Side-chain replacements in a nanobody against a ubiquitin-like domain

The starting design was a nanobody, modelled with its long CDR3 loop lying across a strand and a helix of its target, a ubiquitin-like domain-containing protein from Lymnaeoidea. Every structure and change in binding described here was a computational prediction rather than an experimental observation.

Target sequence: MSSSTSTYFDDDEGPREISGFVSLELILQHGHHGTASVFRVEFPLFSSIKLLKKDMEPRIKVKPEFQEWFYKGILLKDDDTMLSLKVNVDDKIVVKERT

Starting nanobody: QVQLVESGGGLVQAGDSLRLSCAASGRLHGMGNAAWFRQAPGKEREFVAAINSSDSSTYYADSVRGRFTISKDNAKNTVNLRMNSLKSEDTAIYYCAALLFYIAEVSLSEDEWAYWGQGTQVTVSS

Predicted structure:
């Protein structure tokens, strides 16, 4: 039996011709005032915000349903991707904990 | 669902070498940051090594530095741990851990990793 079965992530987000990751800053804003953690990350272009929230949970200690992700001031939807949002290298995404 | 599967464990003599491998399965983007942890009988799980292959950074616990080498094969989407000069105190269950993206500051804490394997036993007899 062949072990070369493709597990490539050619999901329903359509075909891709660009390299798979974008480097950016993720800014986690804590609480009410002034406290932020900054993470330099490289996110896969095709991953949904829903998946990224789950994958970030262990590091940021906020459950996905309480994570609100913002790009250029706009609240992101769970089905958005780095590609659909047209995120550029070194852009910023802000994560706030919903209160 | 993402699953990590370790292989390469076994029974060896002190001074021997082993190579552990960790592969991701399922519908999965390639692995990002990756690490190895281990748990010896009667002890807490402890950090062994980590890699961020996007910037070639590697990290090692003091107890294994100079003897173990972590590497990642991006083409095969595998993470490897070459263990040289094995000692009886290296006897443990070895666990692979990973993220599906890269974070520049790699965590040495077990509770900051999203995906885990089931472990592979390494036994070093004296």
């Amino acid at each position: 039996m062949s072990s070369s079965t493709s597990t490539y992530f050619d999901d329903d987000e359509g075909p891709r011709e660009i390299s798979g990751f974008v480097s950016l800053e993720l800014i986690l804003q804590h609480g009410h005032h002034g406290t932020a953690s900054v993470f330099r990350v490289e996110f896969p272009l095709f991953s949904s915000i829903k998946l990224l929230k789950k994958d970030m949970e262990p590091r940021i200690k906020v459950k996905p349903e309480f994570q609100e992700w913002f790009y250029k001031g706009i609240l992101l939807k769970d089905d958005d991707t780095m590609l659909s949002l047209k995120v550029n290298v070194d852009d910023k995404i802000v994560v706030k904990e919903r209160t | 669902q993402v699953q990590l599967v370790e292989s390469g464990g076994g029974l060896v003599q002190a001074g021997d070498s082993l190579r552990l491998s960790c592969a991701a399965s399922g519908r999965l983007h390639g692995m990002g940051n990756a690490a190895w942890f281990r748990q010896a009988p009667g002890k807490e799980r402890e950090f062994v090594a980590a890699i961020n292959s996007s910037d070639s950074s590697t990290y090692y616990a003091d107890s294994v530095r100079g003897r173990f080498t972590i590497s990642k094969d991006n083409a095969k989407n595998t993470v490897n741990l070459r263990m040289n000069s094995l000692k009886s105190e290296d006897t443990a269950i070895y666990y692979c851990a990973a993220l599906l993206f890269y974070i520049a500051e790699v965590s040495l804490s077990e509770d900051e990793w999203a995906y885990w394997g089931q472990g592979t036993q390494v036994t070093v007899s004296s």

Residues were numbered sequentially along each chain, without an antibody numbering scheme. In CDR3, Tyr102 and Ala104 made backbone hydrogen bonds with Glu42 and Arg40 of the target strand. The binder's Phe101 and Ile103 reached between strand and helix, toward the target's Phe39, Val41, Phe43 and Met56. Further along the loop, Asp111 and Glu112 formed salt bridges with target Lys61 and Arg59, and Tyr115 hydrogen-bonded to target Asp55. At the edges, His29 in CDR1 met target Phe46 and Ser47, while Ser54 in CDR2 hydrogen-bonded to target Glu42.

The first variant combined F101M and Y115F in CDR3 and was predicted to bind more tightly than the start. Phe101 had rested against target Phe43, Asp55 and Met56; methionine lay against Val41, Phe43 and Met56, with its backbone hydrogen-bonded to Asp55. Phe115 gave up the tyrosine's hydrogen bond but lay along target Lys54 and Asp55. The binder's Leu100 gained a hold on the helix, while Ala104 let go of the strand. A flexible methionine may have fitted the nonpolar patch more comfortably, but neither replacement was tested alone. Both were carried forward as the current lead.

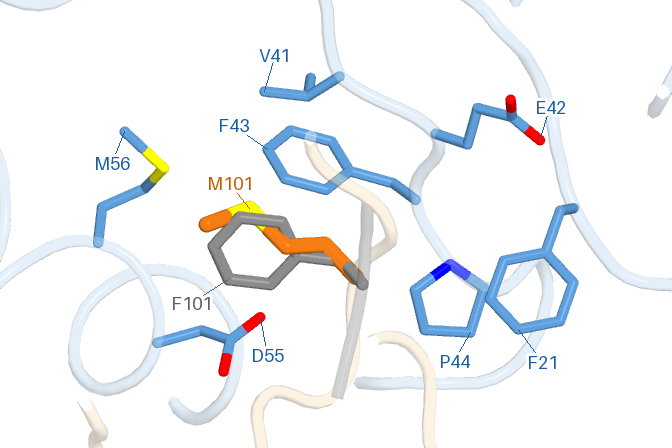
F101M near target Val41, Phe43, Asp55 and Met56, with the old side chain in gray, the new one in orange and target residues in blue. The close-ups each come from a single predicted structure, whose polar contacts are dashed; a bond that most other predictions lack is treated as absent in the text.

L99Y, early in CDR3, was predicted to be very harmful. Leucine had leaned on target Asp55, whereas tyrosine hydrogen-bonded to Arg59. Meanwhile, binder Glu105 lost its backbone bond to that arginine, and Met101 lost contact with target Val41. The larger ring probably gained its hydrogen bond at the cost of disturbing the loop.

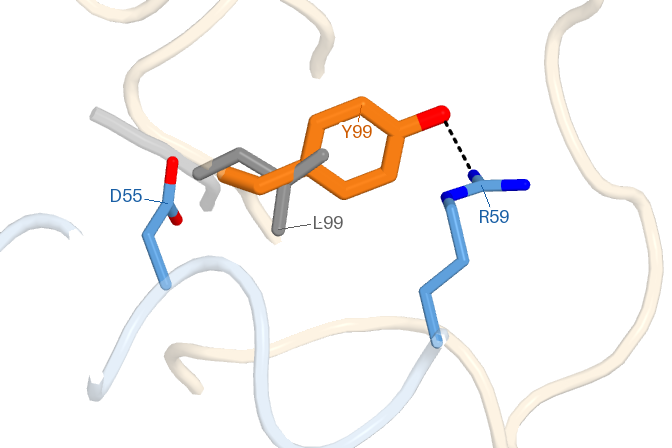
L99Y beside target Asp55 and Arg59.

With L99D at the same position, the nanobody was predicted to bind much more weakly than the current lead. No reliable placement on the target emerged. A plausible cause was the arrival of a negative charge where leucine had touched the target's acidic Asp55.

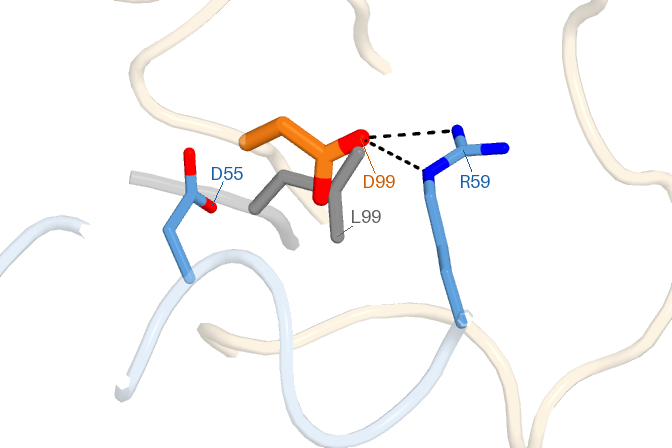
L99D with target Asp55 and Arg59.

V106T, midway along CDR3, was predicted to be harmless, with no real gain. Valine had only grazed target Arg59, and the similarly sized but more polar threonine made no lasting contact. Binder Val2 also slipped away from target Leu51. Position 106 seemed to contribute little, and the current lead kept its valine.

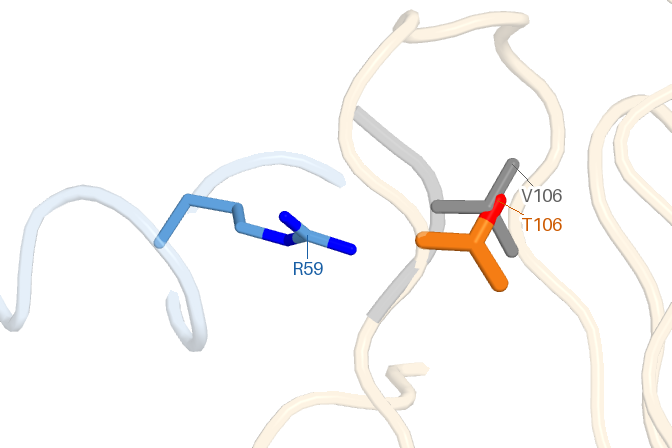
V106T near target Arg59.

In CDR2, S54Y was predicted to be harmful. In the current lead, serine only brushed target Glu42. Tyrosine reached target Phe21, but the backbone bond from binder Glu105 to target Arg59 disappeared. The new aromatic contact apparently did not make up for changes elsewhere.

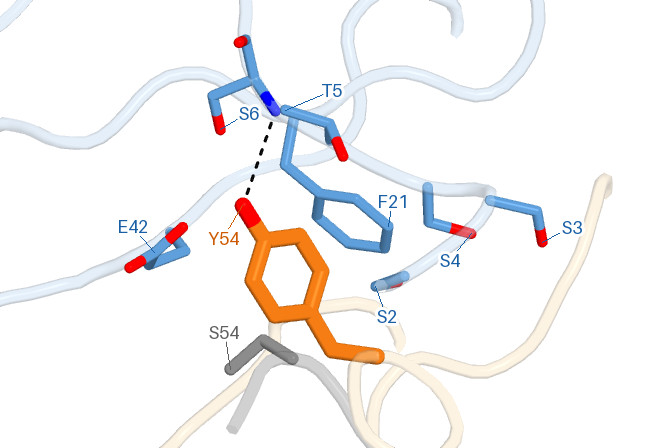
S54Y with target Phe21, Glu42 and residues near the target's amino terminus.

Pairing L99Y with D111E in CDR3 gave a variant predicted to bind much more weakly. Tyr99 again exchanged the contact with target Asp55 for a hydrogen bond to Arg59, and this time binder Glu112 lost its salt bridge to that arginine. Either acid at position 111 merely skimmed target Pro58 and Lys61. Given its effect alone, the tyrosine was the likely cause.

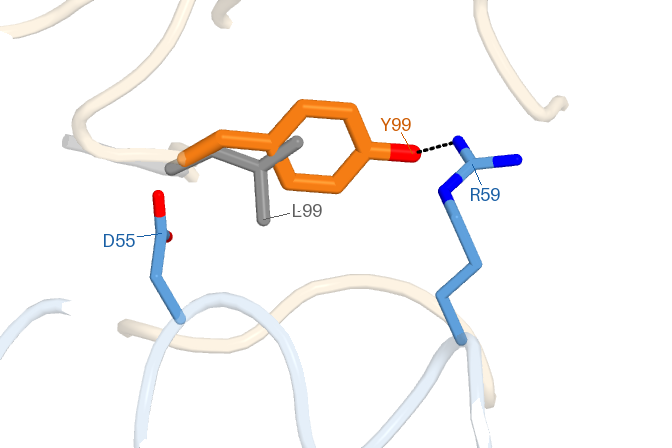
L99Y from the paired variant, with target Asp55 and Arg59.

H29F in CDR1 and L100V in CDR3 were together predicted to be very harmful. His29 had rested on the target's loop residue Phe46, but phenylalanine found no stable partner. Val100 preserved leucine's contacts with target Pro44, Leu51 and Asp55, including the backbone hydrogen bond. The visible loss was therefore at position 29, although this pair alone could not assign the blame.

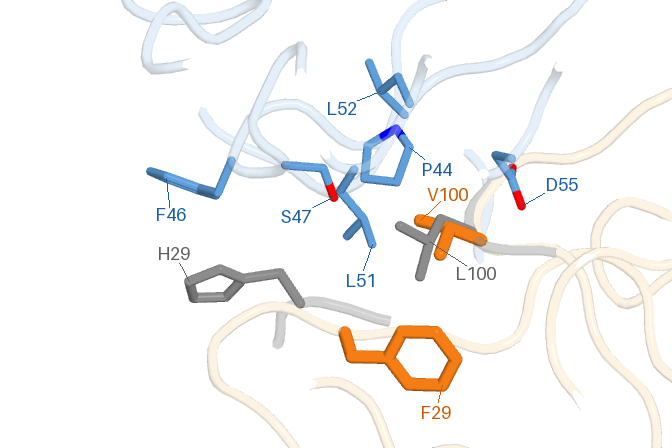
H29F and L100V among target Pro44, Phe46, Ser47, Leu51 and Asp55.

A variant carrying G32E in CDR1 and I103A in CDR3 was predicted to bind far more weakly, and its position on the target was uncertain. Gly32 had sat at the fringe of target Phe21, while Ile103 had pressed against Val41 and Arg59. Alanine would remove much of that nonpolar surface, and glutamate would add bulk and charge where there had been no side chain. Either could have been responsible.

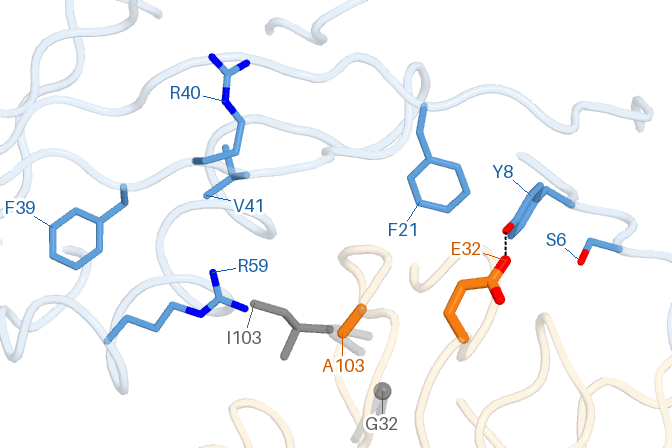
G32E and I103A with target Phe21, Phe39, Val41 and Arg59.

Next, M101Y with F115Y was predicted to be harmful. Tyr101 touched target Phe43, Asp55 and Met56, as the original phenylalanine had, without methionine's reach to Val41. Tyr115 recovered its hydrogen bond to Asp55. Binder Ala104 rejoined the target strand, but Leu100 lost its backbone bond to Asp55, and Ala114 lost its contact there. The interface had drifted back toward the starting arrangement, and the current lead was retained.

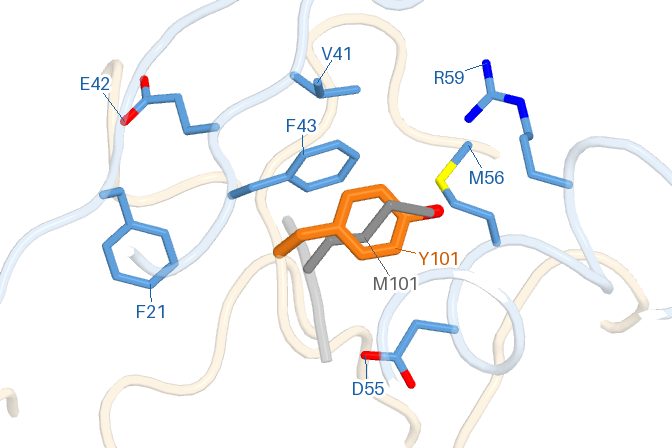
M101Y near target Val41, Phe43, Asp55 and Met56.

The single replacement F115R, at the end of CDR3, was predicted to be helpful. Phenylalanine had simply lain against target Lys54 and Asp55. Arginine stayed against Asp55 and added a salt bridge to it, which seemingly outweighed the nearby positive charge of Lys54. Elsewhere, binder Met101 exchanged target Val41 for Leu52, Ile103 reached target Met56, and Ala104 regained its backbone bond with target Arg40, although binder Val2 and His29 lost packing contacts. This variant, carrying Met101 and Arg115, became the current lead.

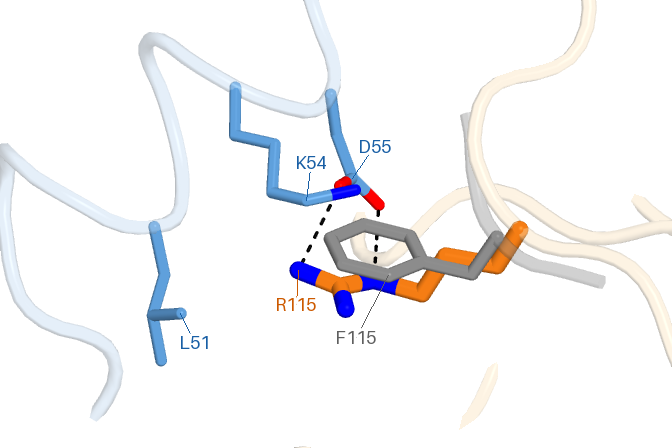
F115R beside target Leu51, Lys54 and Asp55.

On that background, M101W with Y102D was predicted to be very harmful, and no dependable bound arrangement was found. Met101 had nestled among target Phe43, Leu52, Asp55 and Met56, and Tyr102 had covered Phe21 and Glu42. Tryptophan may have crowded the first site, while aspartate would remove an aromatic ring and bring an acid toward Glu42.

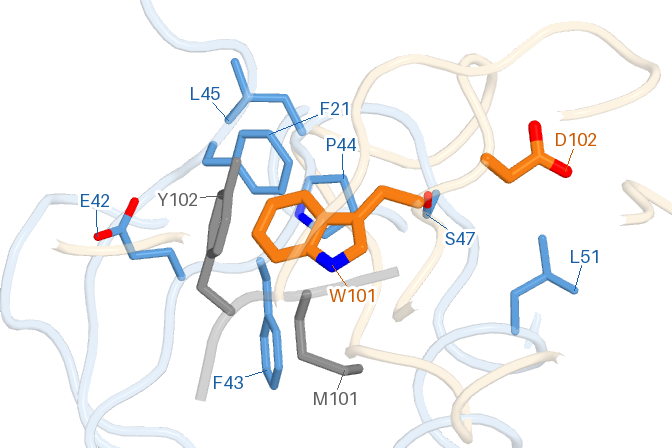
M101W and Y102D, laid onto the earlier design's pose, with target Phe21, Glu42, Phe43 and Pro44.

The neighboring CDR3 replacements L100M and M101H produced a variant predicted to bind much more weakly. It could not be placed with confidence either. Leu100 had lain against target Leu51 and Asp55, next to the patch occupied by Met101. The more polar histidine perhaps suited that patch poorly, but the effects could not be separated.

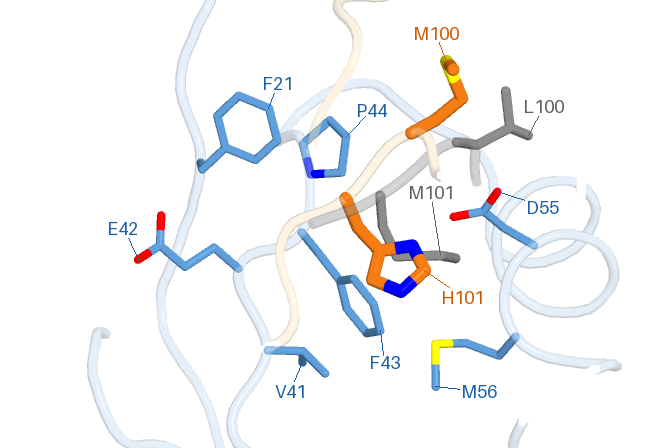
L100M and M101H with target Phe43, Pro44, Asp55 and Met56.

S54D in CDR2 with R115E in CDR3 was predicted to be harmful. Binder Ser54 hydrogen-bonded to target Glu42 in the current lead, and aspartate lost that contact. Glu115 put a negative charge beside target Asp55 in place of the salt bridge. Both sites faced target acids, so repulsion was a reasonable explanation, despite a regained salt bridge between binder Asp111 and target Lys61.

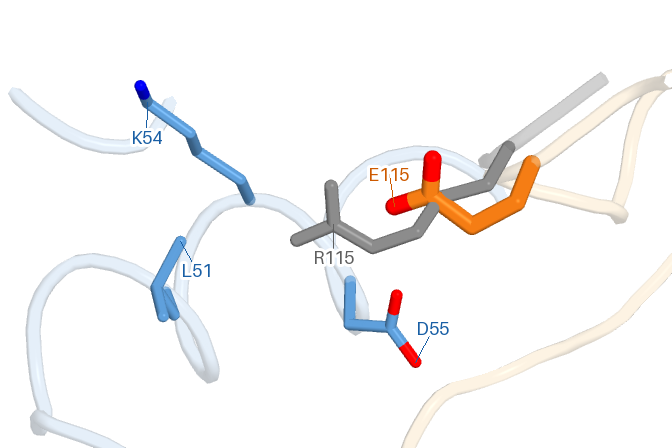
R115E beside target Leu51, Lys54 and Asp55.

L100V on its own was predicted to be harmless, leaving binding about level. Valine kept the contacts with target Leu51 and Asp55, including the backbone hydrogen bond, and also touched Pro44. A smaller aliphatic side chain thus seemed sufficient. This pointed to H29F as the trouble in the earlier pair, although that pair had been built on a different lead. Leucine stayed in place.

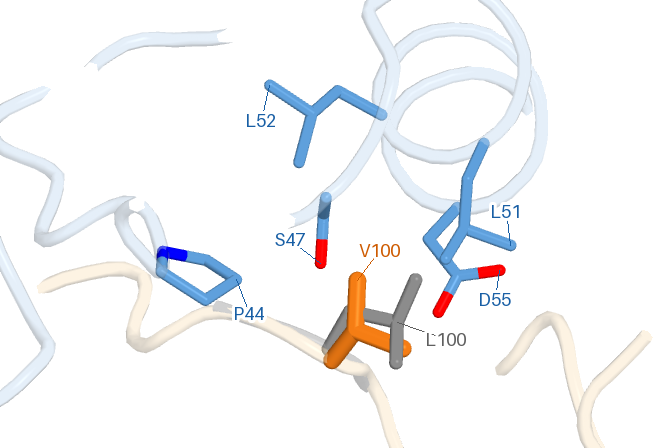
L100V among target Pro44, Leu51, Leu52 and Asp55.

L100E, at the same site, was predicted to be very harmful. Glutamate kept the backbone bond to target Asp55, touched Pro44 and hydrogen-bonded to Ser47, but it abandoned Leu51 and brought its charge close to Asp55. Binder Arg115 also stopped resting against that aspartate. Repulsion and lost nonpolar contact probably cost more than the new hydrogen bond returned.

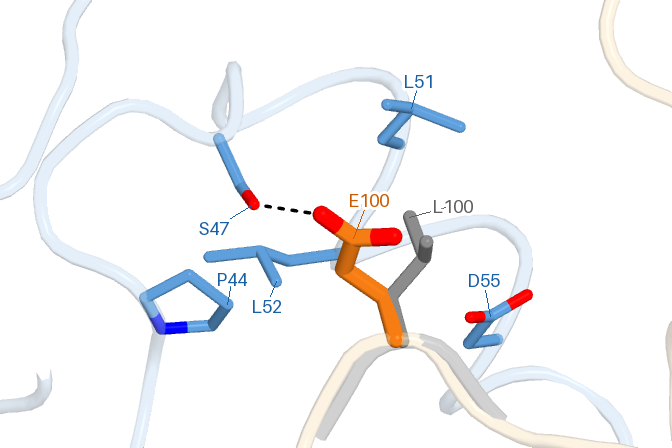
L100E with target Pro44, Ser47, Leu51 and Asp55.

With I103Q in CDR3, the nanobody was predicted to bind far more weakly, and the model gave no trustworthy pose. Isoleucine had bridged target Val41 on the strand and Met56 and Arg59 on the helix. A polar amide was presumably a poor substitute in this largely hydrophobic space, a reading consistent with the earlier variant containing I103A.

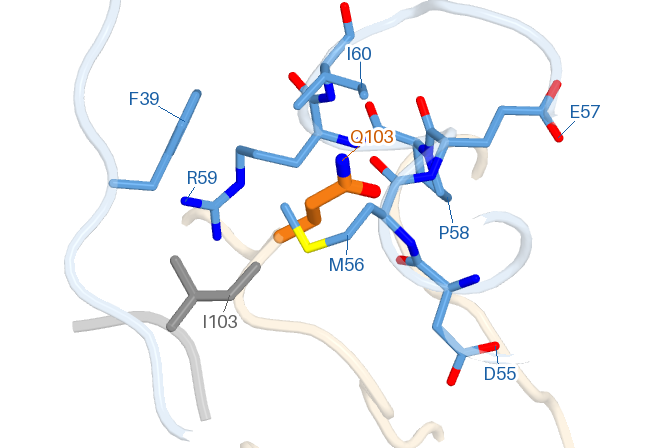
I103Q, laid onto the earlier design's pose, near target Phe39, Met56 and Arg59.

L28K in CDR1 together with R115K in CDR3 was predicted to be harmful. Position 28 traded a glancing contact with target Phe46 for one with Pro15. Lys115 kept the salt bridge to target Asp55 without arginine's close packing, and binder Glu112 lost its bridge to target Lys61. Arginine's broad, flat end may have offered more than charge alone, though L28K could also have contributed.

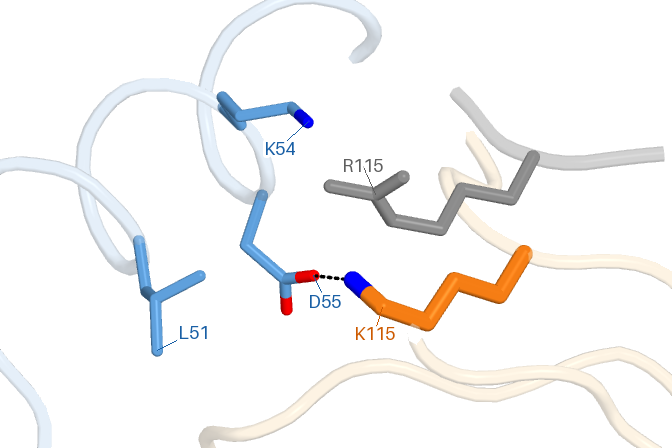
R115K beside target Leu51, Lys54 and Asp55.

M101W alone gave a variant predicted to bind much more weakly. Tryptophan still touched target Phe43, Asp55 and Met56, and exchanged Leu52 for Val41. Its CDR3 neighbors fared worse: Leu100 no longer lay against target Asp55, Ile103 left target Met56 for Phe39, and Ala104 lost its backbone bond to target Arg40. The bulky ring appeared to fit only by displacing the loop around it.

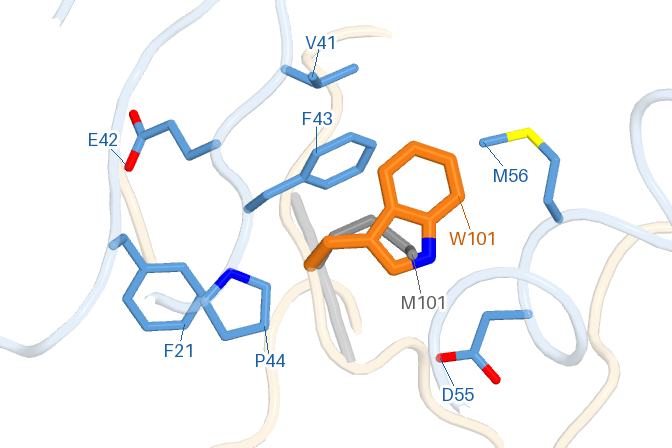
M101W among target Val41, Phe43, Asp55 and Met56.

S54T in CDR2 was predicted to be harmful. Serine's hydrogen bond with target Glu42 dwindled to a faint contact, and binder Glu112 lost its salt bridge to target Lys61. Threonine's extra methyl group may have hindered the placement of its hydroxyl, in keeping with the poor showing of the other variants with larger side chains here.

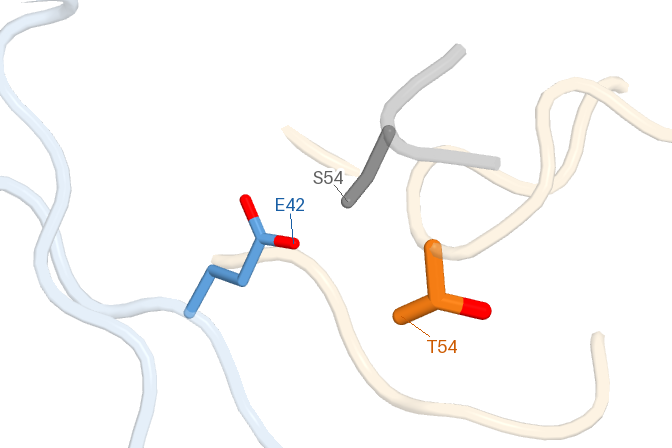
S54T near target Glu42, with the old binder laid onto the new pose.

The best design overall was therefore the one produced by F115R, which differed from the start by F101M and Y115R. It was predicted to bind much more tightly than the starting nanobody, with a confidently modelled interface.

Final nanobody: QVQLVESGGGLVQAGDSLRLSCAASGRLHGMGNAAWFRQAPGKEREFVAAINSSDSSTYYADSVRGRFTISKDNAKNTVNLRMNSLKSEDTAIYYCAALLMYIAEVSLSEDEWARWGQGTQVTVSS

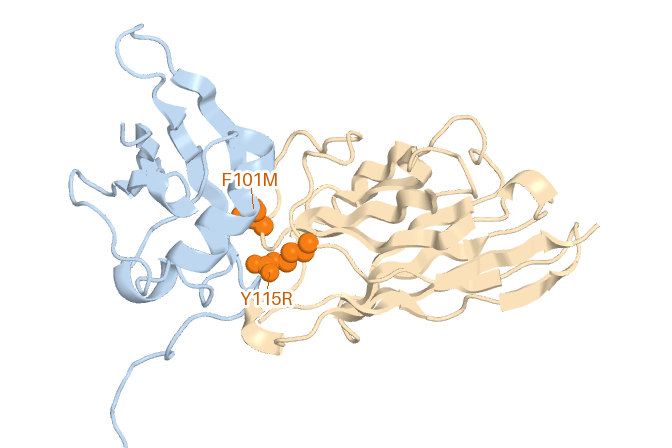
The whole final complex, with the target in pale blue, the binder in pale orange and the side chains that differ from the start as orange spheres.

Taken together, the predictions favored a binder whose CDR3 paired with the target strand through the backbones of Tyr102 and Ala104 and filled the space beside the helix with moderately sized nonpolar side chains. That meant leucine or valine at 100, methionine at 101 and isoleucine at 103. Around this core they favored complementary polar groups: arginine at 115 against target Asp55, glutamate retained at 112 for target Arg59 and Lys61, a small serine at 54 for target Glu42, and histidine retained at 29 by target Ser47.

They disfavored tyrosine or aspartate at binder position 99, tryptophan at 101, a polar side chain at 103, and acids facing the target's Asp55 or Glu42. An added contact was generally no bargain when the rest of CDR3 had to loosen its hold on the strand or helix.